Designing a nanobody against a Bacillales restriction endonuclease

A surface that mixes charged and hydrophobic groups poses a chemical problem: a binder must cover the greasy parts while compensating any polar groups it strips of water. This site on a Bacillales restriction endonuclease was such a surface, with lysines and acids lying among leucines and isoleucines.

The target sequence was: MIYKDNFFAVAECKRYSKTNKVTRPDIQKFHSAIIDCKADKGFFITTGEFTKYAESYVLDKPIKLINGEKLVEMIQHGTKFGANSYMKNLLE

The starting nanobody was: QVKLEESGGGSVQTGGSLRLTCAASGRTVSSFLTGWFRQAPGKEREFVSGITHTGGITGYADSVKGRFTISRDNAKNTVDLQMNSLKPEDTAIYYCAAEDLIGNLRRPDWYDYWGQGTQVTVSS

Backbone model:
């Protein structure tokens, strides 16, 4: 649960499964949690990947997805201004 | 880091066509969401079209569906908006925008990178 400058965000982390990607039902449960918490945005983070159906699902939802490749990039290079101003705001 | 430049704007008559190009530098267009937005005088910036970086999934505003087509060219590092059957109400400054994370295509406040815009004018 993350609060910054009248901005309420939640995050969920799912450990990478070598055989399983994060699926649309996983994201749908998270979307319900966002609604229940009355959050403005959610970040779903995985060390692995998302299915294309999970990715399609979020295109009209208040959810951003961070896969393992993007997570490593963020860790290795810190928070870039261009990478995501929301993530920079969350970390400050 | 990511720099976006729009081109292809101009003046056309009703029924005409224009092709807008968003050229990216610093990063590849396959690494971010790209959206086209427009702003007419006295109005708020509104979503026109968007394309995801992972699967070529596209979105369109209802007002442009069937007339506009968004496409990505990874080799040229561009995202294009082909605009056909143009109408006077399409007159606006068109902006290209980019976002690293997969998420909502339609909200301008969800995009971190913006071009400077290109004017499209459609006359009667």
């Amino acid at each position: 649960m993350i609060y910054k400058d009248n901005f309420f965000a939640v995050a969920e982390c799912k450990r990478y499964s070598k055989t399983n990607k994060v699926t649309r039902p996983d994201i749908q449960k998270f979307h319900s949690a966002i609604i229940d918490c009355k959050a403005d945005k959610g970040f779903f983070i995985t060390t692995g990947e998302f299915t294309k159906y999970a990715e399609s699902y979020v295109l009209d939802k208040p959810i951003k997805l961070i896969n393992g490749e993007k997570l490593v990039e963020m860790i290795q290079h810190g928070t870039k201004f261009g990478a995501n101003s929301y993530m920079k705001n969350l970390l400050e | 880091q990511v720099k976006l430049e729009e081109s292809g704007g101009g003046s056309v008559q009703t029924g005409g066509s224009l092709r807008l190009t968003c050229a990216a530098s610093g990063r590849t267009v396959s690494s971010f969401l790209t959206g086209w937005f427009r702003q007419a005088p006295g109005k708020e910036r509104e979503f026109v079209s968007g394309i995801t970086h992972t699967g070529g999934i596209t979105g369109y505003a209802d007002s442009v569906k069937g007339r506009f087509t968004i496409s990505r060219d990874n080799a040229k590092n561009t995202v294009d908006l082909q605009m056909n059957s143009l109408k006077p109400e399409d007159t606006a400054i068109y902006y290209c925008a980019a976002e690293d994370l997969i998420g909502n295509l339609r909200r301008p406040d969800w995009y971190d990178y913006w071009g400077q815009g290109t004017q499209v004018t459609v006359s009667s």

Numbering ran sequentially along each chain, without an antibody scheme. Every structure and binding outcome here was computed, and none was measured. Each candidate was made from the parent, meaning the best design so far.

Initially, the nanobody's third binding loop, CDR3, made most of the contacts, lying along the target strand from Ile63 to Ile66 and its surroundings. CDR2 met the target helix bearing Glu55 and Leu59, and CDR1 lay near target Lys70 and Glu73.

The first candidate had serine in place of Asn104, proline in place of Asp112 and histidine in place of Tyr113. Asn104 had rested against target Leu59 and Asp60, Asp112 against Asn84, and Tyr113 had grazed Phe81. It was predicted to bind worse. No reliable pose emerged, so the cause remained unclear.

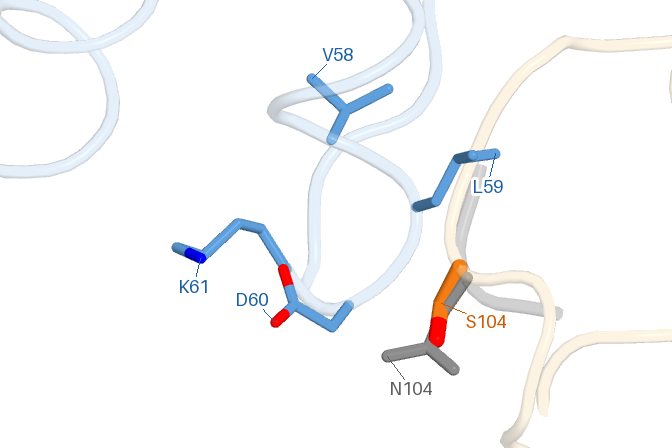
Serine in place of Asn104 near target Leu59 and Asp60, with the old side chain gray, the new one orange and target residues blue. Each close-up shows one of several predicted models, with close polar atoms joined by dashes; the text follows the consensus of the predictions, so the two can differ.

Next came glutamine in place of Ile102, which had contacted target Glu55 and Leu65 and shared a backbone hydrogen bond with the latter. The edit was predicted to destabilize the complex. Its contacts were uncertain, but a polar amide probably suited this partly hydrophobic spot poorly.

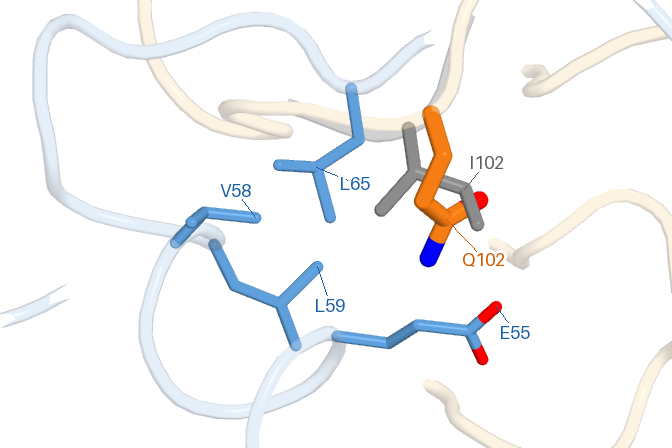
Glutamine in place of Ile102, beside target Glu55 and Leu65.

Another candidate combined leucine in place of Glu99, valine in place of Gly103 and threonine in place of Asp112. Glu99 had formed a salt bridge with target Lys64, Gly103 had brushed Val58, Leu59 and Ile63, and Asp112 had met Asn84. It was predicted to bind far worse, with no dependable pose. Losing the charge pair was one plausible cause.

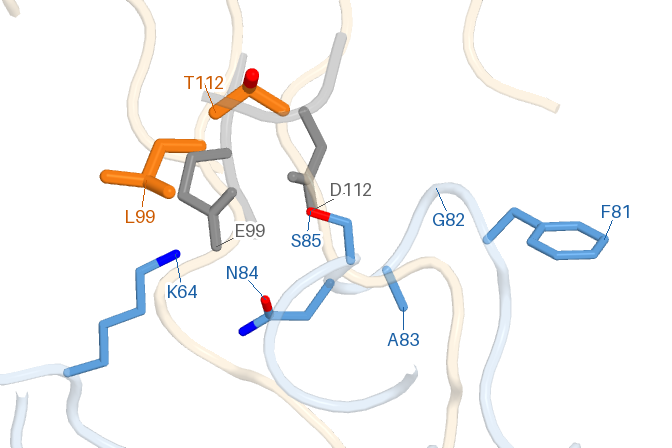
Binder Leu99 and Thr112, overlaid on the parent's pose near target Lys64 and Asn84.

Glycine in place of Ser31, proline in place of Gly103 and phenylalanine in place of Tyr113 altered light contacts with target Lys70, the Leu59 region and Phe81, respectively. Together they were predicted to destabilize the complex. The pose was unresolved, though proline may have distorted CDR3.

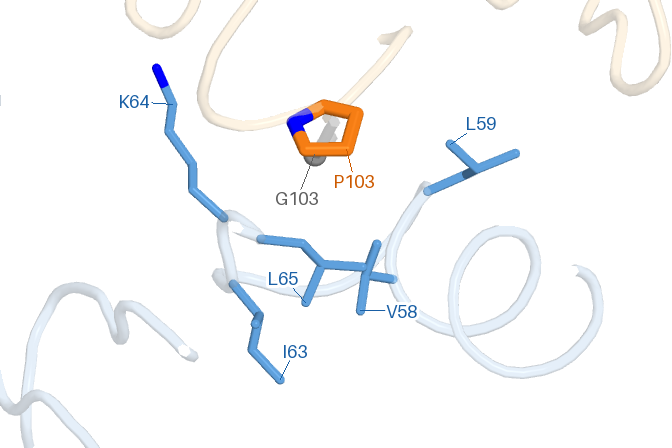
Proline in place of Gly103, overlaid on the parent's pose near target Val58, Leu59 and Ile63.

Lysine in place of Glu99, glutamine in place of Ile102 and valine in place of Asp112 changed partners of target Lys64, Leu65 and Asn84. This candidate was predicted to bind far worse and could not be placed confidently. The loss exceeded that from Gln102 alone, perhaps because the new lysine repelled target Lys64.

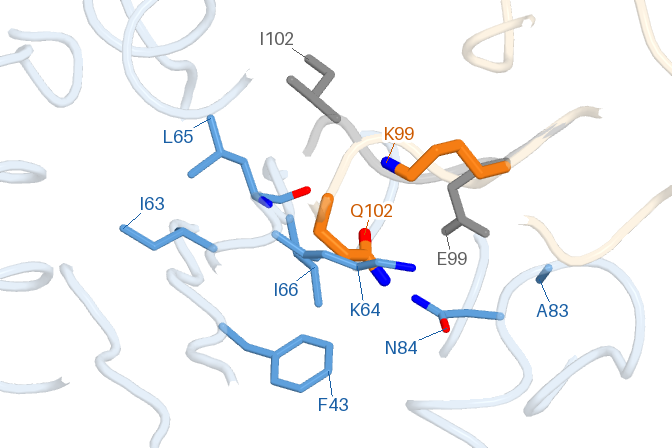
Binder Lys99 and Gln102, overlaid on the parent's pose near target Lys64 and Leu65.

Leucine in place of Ile102 again changed the residue lying against target Glu55 and Leu65. The nanobody was predicted to bind worse, and its pose was uncertain. Since both leucine and glutamine fell short, isoleucine's shape, branched close to the backbone, probably mattered beyond its hydrophobicity.

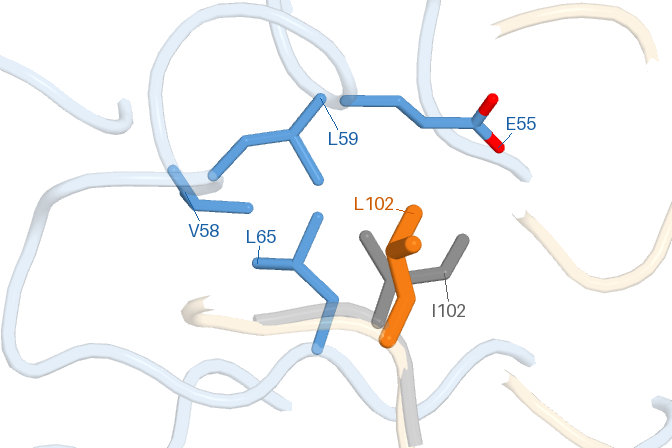
Leucine in place of Ile102, among target Glu55, Val58, Leu59 and Leu65.

The next candidate carried arginine in place of both Ser31 and Thr52, and isoleucine in place of Asp112. The old residues had, in turn, grazed target Lys70 and contacted Leu59 and Asn84. These edits were predicted to destabilize the complex. No clear pose resulted, but added positive charge may have been unwelcome among the target's lysines.

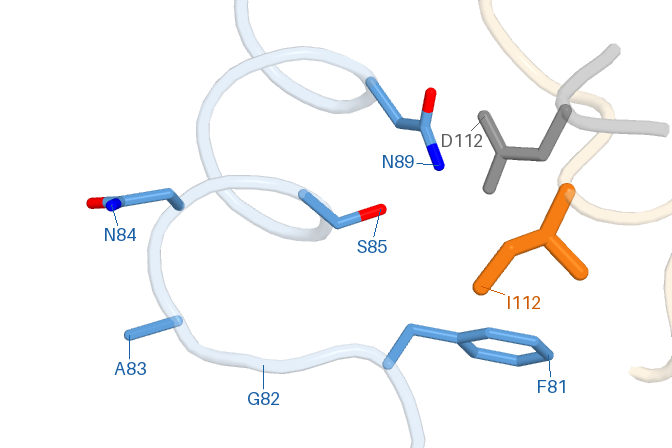
Isoleucine in place of Asp112, near target Asn84 and Ser85.

Tyrosine in place of Trp110 changed a ring that lay against target Lys41, Pro62, Ile63 and Lys64. Predicted binding was about the same, and the parent was kept. Tyrosine lost Ile63 but retained the other contacts and the hydrogen bond from its backbone to Lys64. Elsewhere, binder Glu99 gained packing against target Lys64, and Asp100 a salt bridge with Lys70. A smaller aromatic ring apparently sufficed.

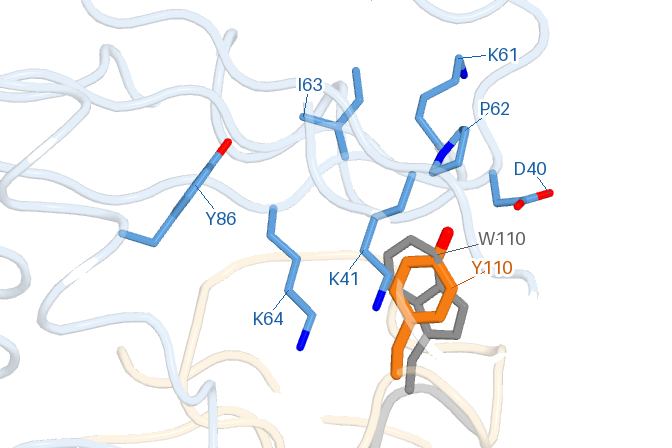
Tyrosine in place of Trp110, beside target Lys41, Pro62 and Lys64.

Tyrosine in place of Asp100 came with histidine in place of Gly103 and isoleucine in place of Leu105. Asp100 had skimmed target Lys70 and Asn84, Gly103 had lain near Leu59, and Leu105 had held Leu59 through packing and a backbone hydrogen bond. The candidate was predicted to bind worse. Without a trustworthy pose, crowding of the loop was only a possibility.

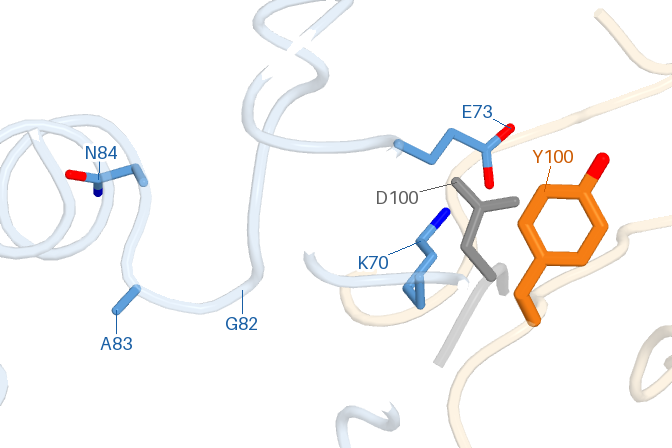
Tyrosine in place of Asp100, near target Lys70 and Asn84.

Alanine in place of Gly103 and histidine in place of Asn104 changed neighbours that both touched target Leu59. The pair was predicted to destabilize the complex, leaving its contacts undefined. This stretch may have had little spare room, although Gly103 was never edited alone.

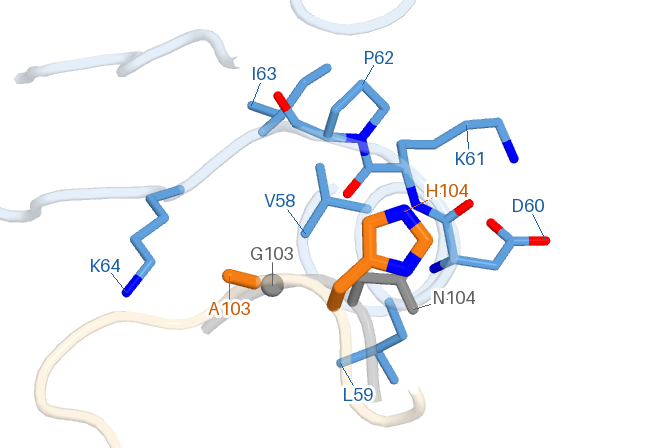
Binder Ala103 and His104, beside target Leu59, Asp60 and Lys61.

Glutamate in place of Asp100 and methionine in place of Leu105 altered a faint contact with target Lys70 and a firmer one with Leu59. This candidate was predicted to bind better and became the parent. Glu100 formed a salt bridge with target Lys70, plausibly through its longer reach. Met105 preserved the Leu59 contacts, and binder Asn104 gained contact with target Lys61.

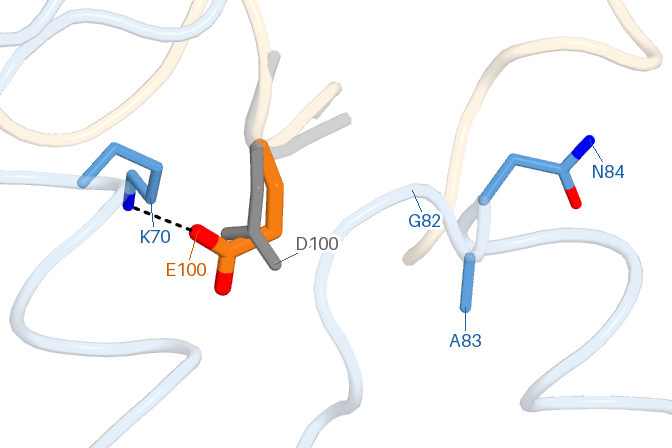
Glutamate in place of Asp100, near target Lys70 and Asn84.

Leucine in place of Met105 then restored the original partner of target Leu59. Predicted stability was essentially unchanged, so methionine stayed. The Leu59 contacts persisted, although binder Asn104 no longer packed against target Lys61. This comparison suggested that Glu100 had supplied most of the preceding gain.

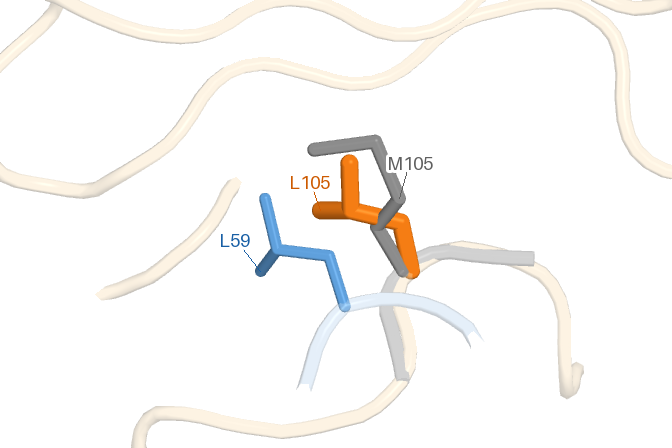
Leucine in place of Met105, beside target Leu59.

Next came tyrosine in place of Leu101, valine in place of Trp110 and arginine in place of Asp112. Leu101 had nestled against target Lys64, Ile66 and Lys70, Trp110 had covered the Pro62 region, and Asp112 in this parent only grazed Ser85. The combination was predicted to destabilize the complex greatly. No reliable pose remained, possibly because packing around target Lys64 was disturbed at two positions.

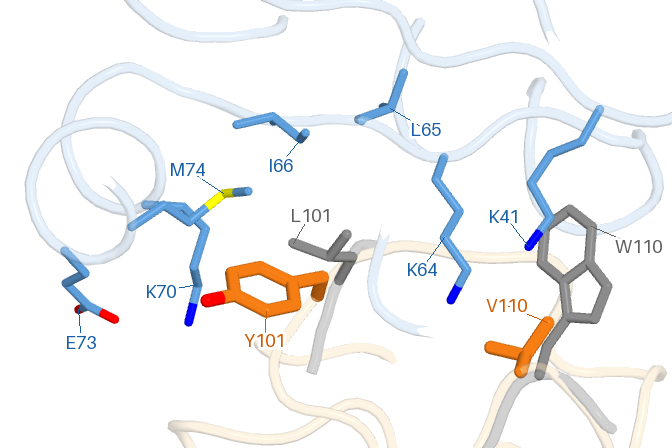
Binder Tyr101 and Val110, overlaid on the parent's pose near target Lys41, Lys64 and Ile66.

Glycine in place of Asn104 changed a residue that contacted target Leu59, Asp60 and Lys61 and hydrogen bonded to the Lys61 backbone. The candidate was predicted to bind far worse, with an unresolved pose. The amide probably anchored the loop, a reading consistent with the earlier combinations containing serine or histidine here.

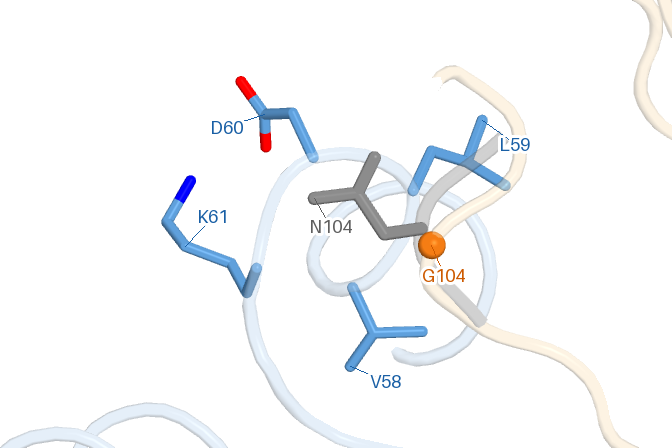
Glycine in place of Asn104, beside target Leu59, Asp60 and Lys61.

Arginine in place of Asp112, which had brushed target Ser85, was then tried alone. It was predicted to bind about equally well and was not retained. Arginine packed against target Asn89 and Leu90 and hydrogen bonded to their backbones. Binder Arg27 paired with target Glu73 and binder Glu100 met Leu90, but Trp110 lost its hydrogen bond to target Lys64. These changes may have cancelled out. The large loss when Arg112 accompanied Tyr101 and Val110 therefore probably arose from one or both of those edits.

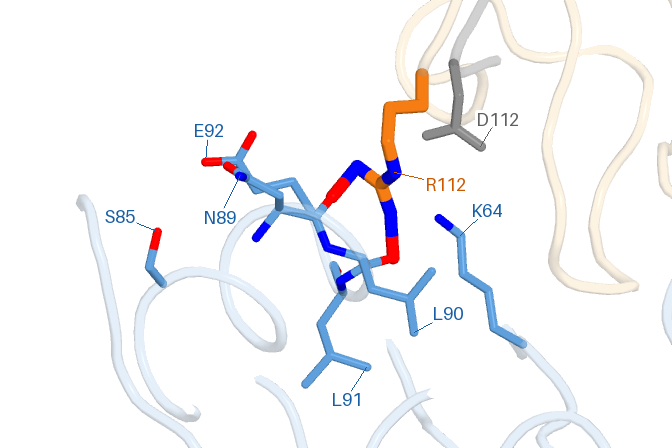
Arginine in place of Asp112, near target Ser85, Asn89 and Leu90.

Serine in place of Met105 changed a side chain resting on target Leu59. The edit was predicted to destabilize the complex. Serine kept the contacts and added a hydrogen bond to the Leu59 backbone, so contacts alone did not explain the loss. Methionine and leucine may simply have buried more hydrophobic surface.

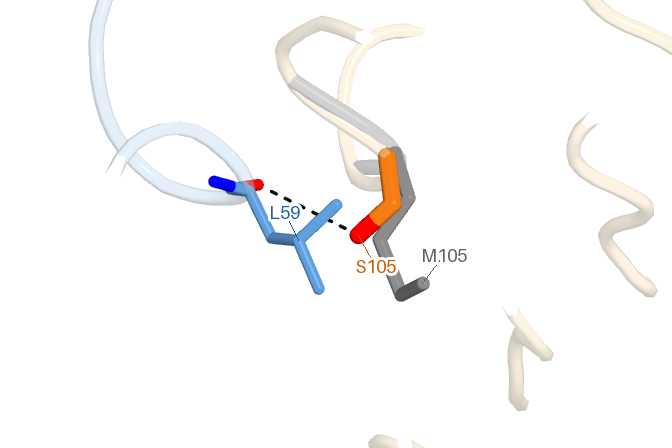
Serine in place of Met105, beside target Leu59.

In CDR2, tyrosine was put in place of Gly55, which had no steady contact with the target. This candidate was predicted to bind far better and became the parent. Tyrosine lay against target Thr51, Lys52 and Glu55 and hydrogen bonded to the Phe50 backbone, while binder Thr54 gained packing and a hydrogen bond with target Glu55. The likely benefit was a wider interface, as tyrosine offers both a broad ring and a polar tip.

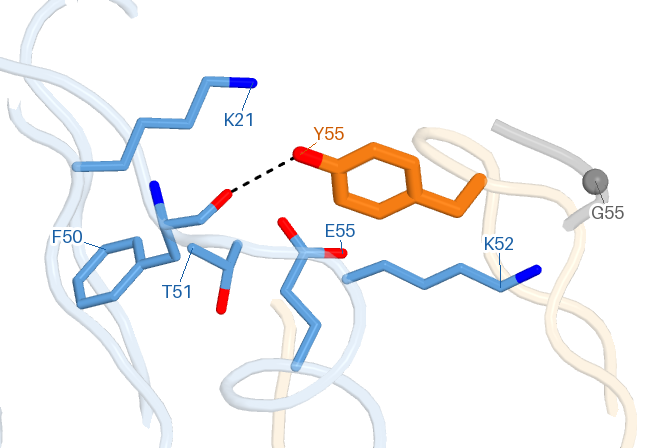
Tyrosine in place of Gly55 near target Phe50, Thr51, Lys52 and Glu55, with the old binder overlaid on the new pose.

Another candidate had leucine in place of Ser31, asparagine in place of Phe32 and aspartate in place of Glu99. The Ser31 backbone had hydrogen bonded to target Lys70, Phe32 had lacked a steady partner, and Glu99 had paired with target Lys64. The edits were predicted to stabilize the complex and were kept. Asp99 preserved the salt bridge, Leu31 made no lasting contact, and Asn32 grazed target Lys70. Binder Ser30 now bonded to that lysine through its backbone, and binder Arg27 no longer lay close to it. A shift in CDR1 may have eased repulsion, but no single edit could be credited.

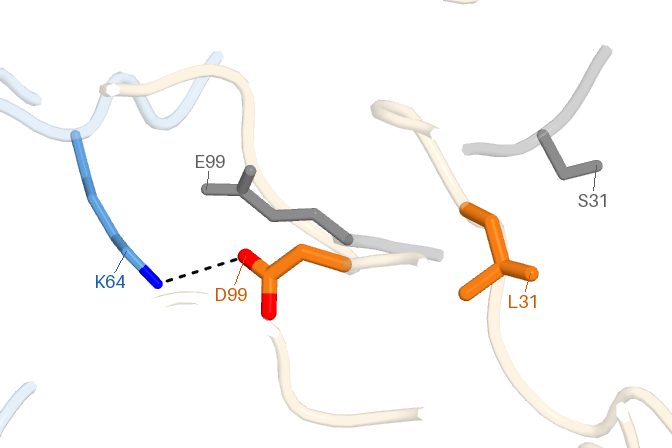
Aspartate in place of Glu99 and leucine in place of Ser31, with target Lys64.

That candidate was the best overall, predicted to bind far better than the start, with a confidently modelled interface. It carried Leu31, Asn32, Tyr55, Asp99, Glu100 and Met105.

Its sequence was: QVKLEESGGGSVQTGGSLRLTCAASGRTVSLNLTGWFRQAPGKEREFVSGITHTYGITGYADSVKGRFTISRDNAKNTVDLQMNSLKPEDTAIYYCAADELIGNMRRPDWYDYWGQGTQVTVSS

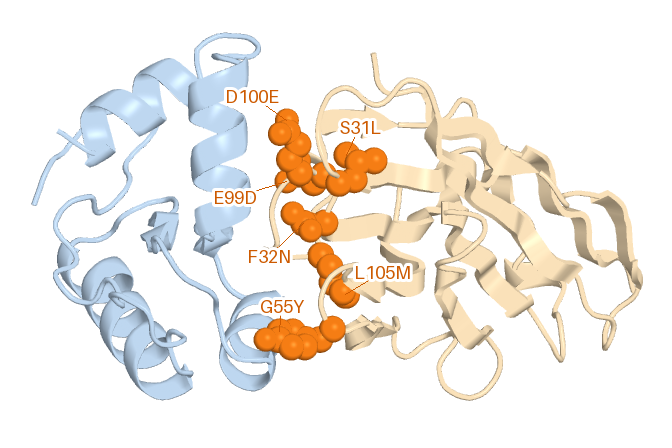
The final complex, with the target pale blue, the binder pale orange and side chains that differ from the start as orange spheres.

For this target, the predictions favored a CDR3 closely fitted to the strand and adjoining loop. On the binder, that meant keeping Leu101, isoleucine specifically at 102, asparagine at 104 for bonds to the target backbone, methionine or leucine at 105, and an aromatic ring at 110. Acids at 99 and 100 matched target Lys64 and Lys70, with glutamate apparently preferable at 100. In CDR2, the predictions strongly favored Tyr55, alongside Thr52, Thr54 and Ile57 on the target helix, while Ser30 in CDR1 hydrogen bonded to target Lys70 and Glu73.

The predictions disfavored leucine or glutamine at binder position 102, glycine at 104 and serine at 105. Less certainly, because the edits came in groups, they argued against losing the acid at 99, enlarging Gly103, or combining a bulky ring at 101 with a small side chain at 110. Extra contacts at 112 brought no predicted gain.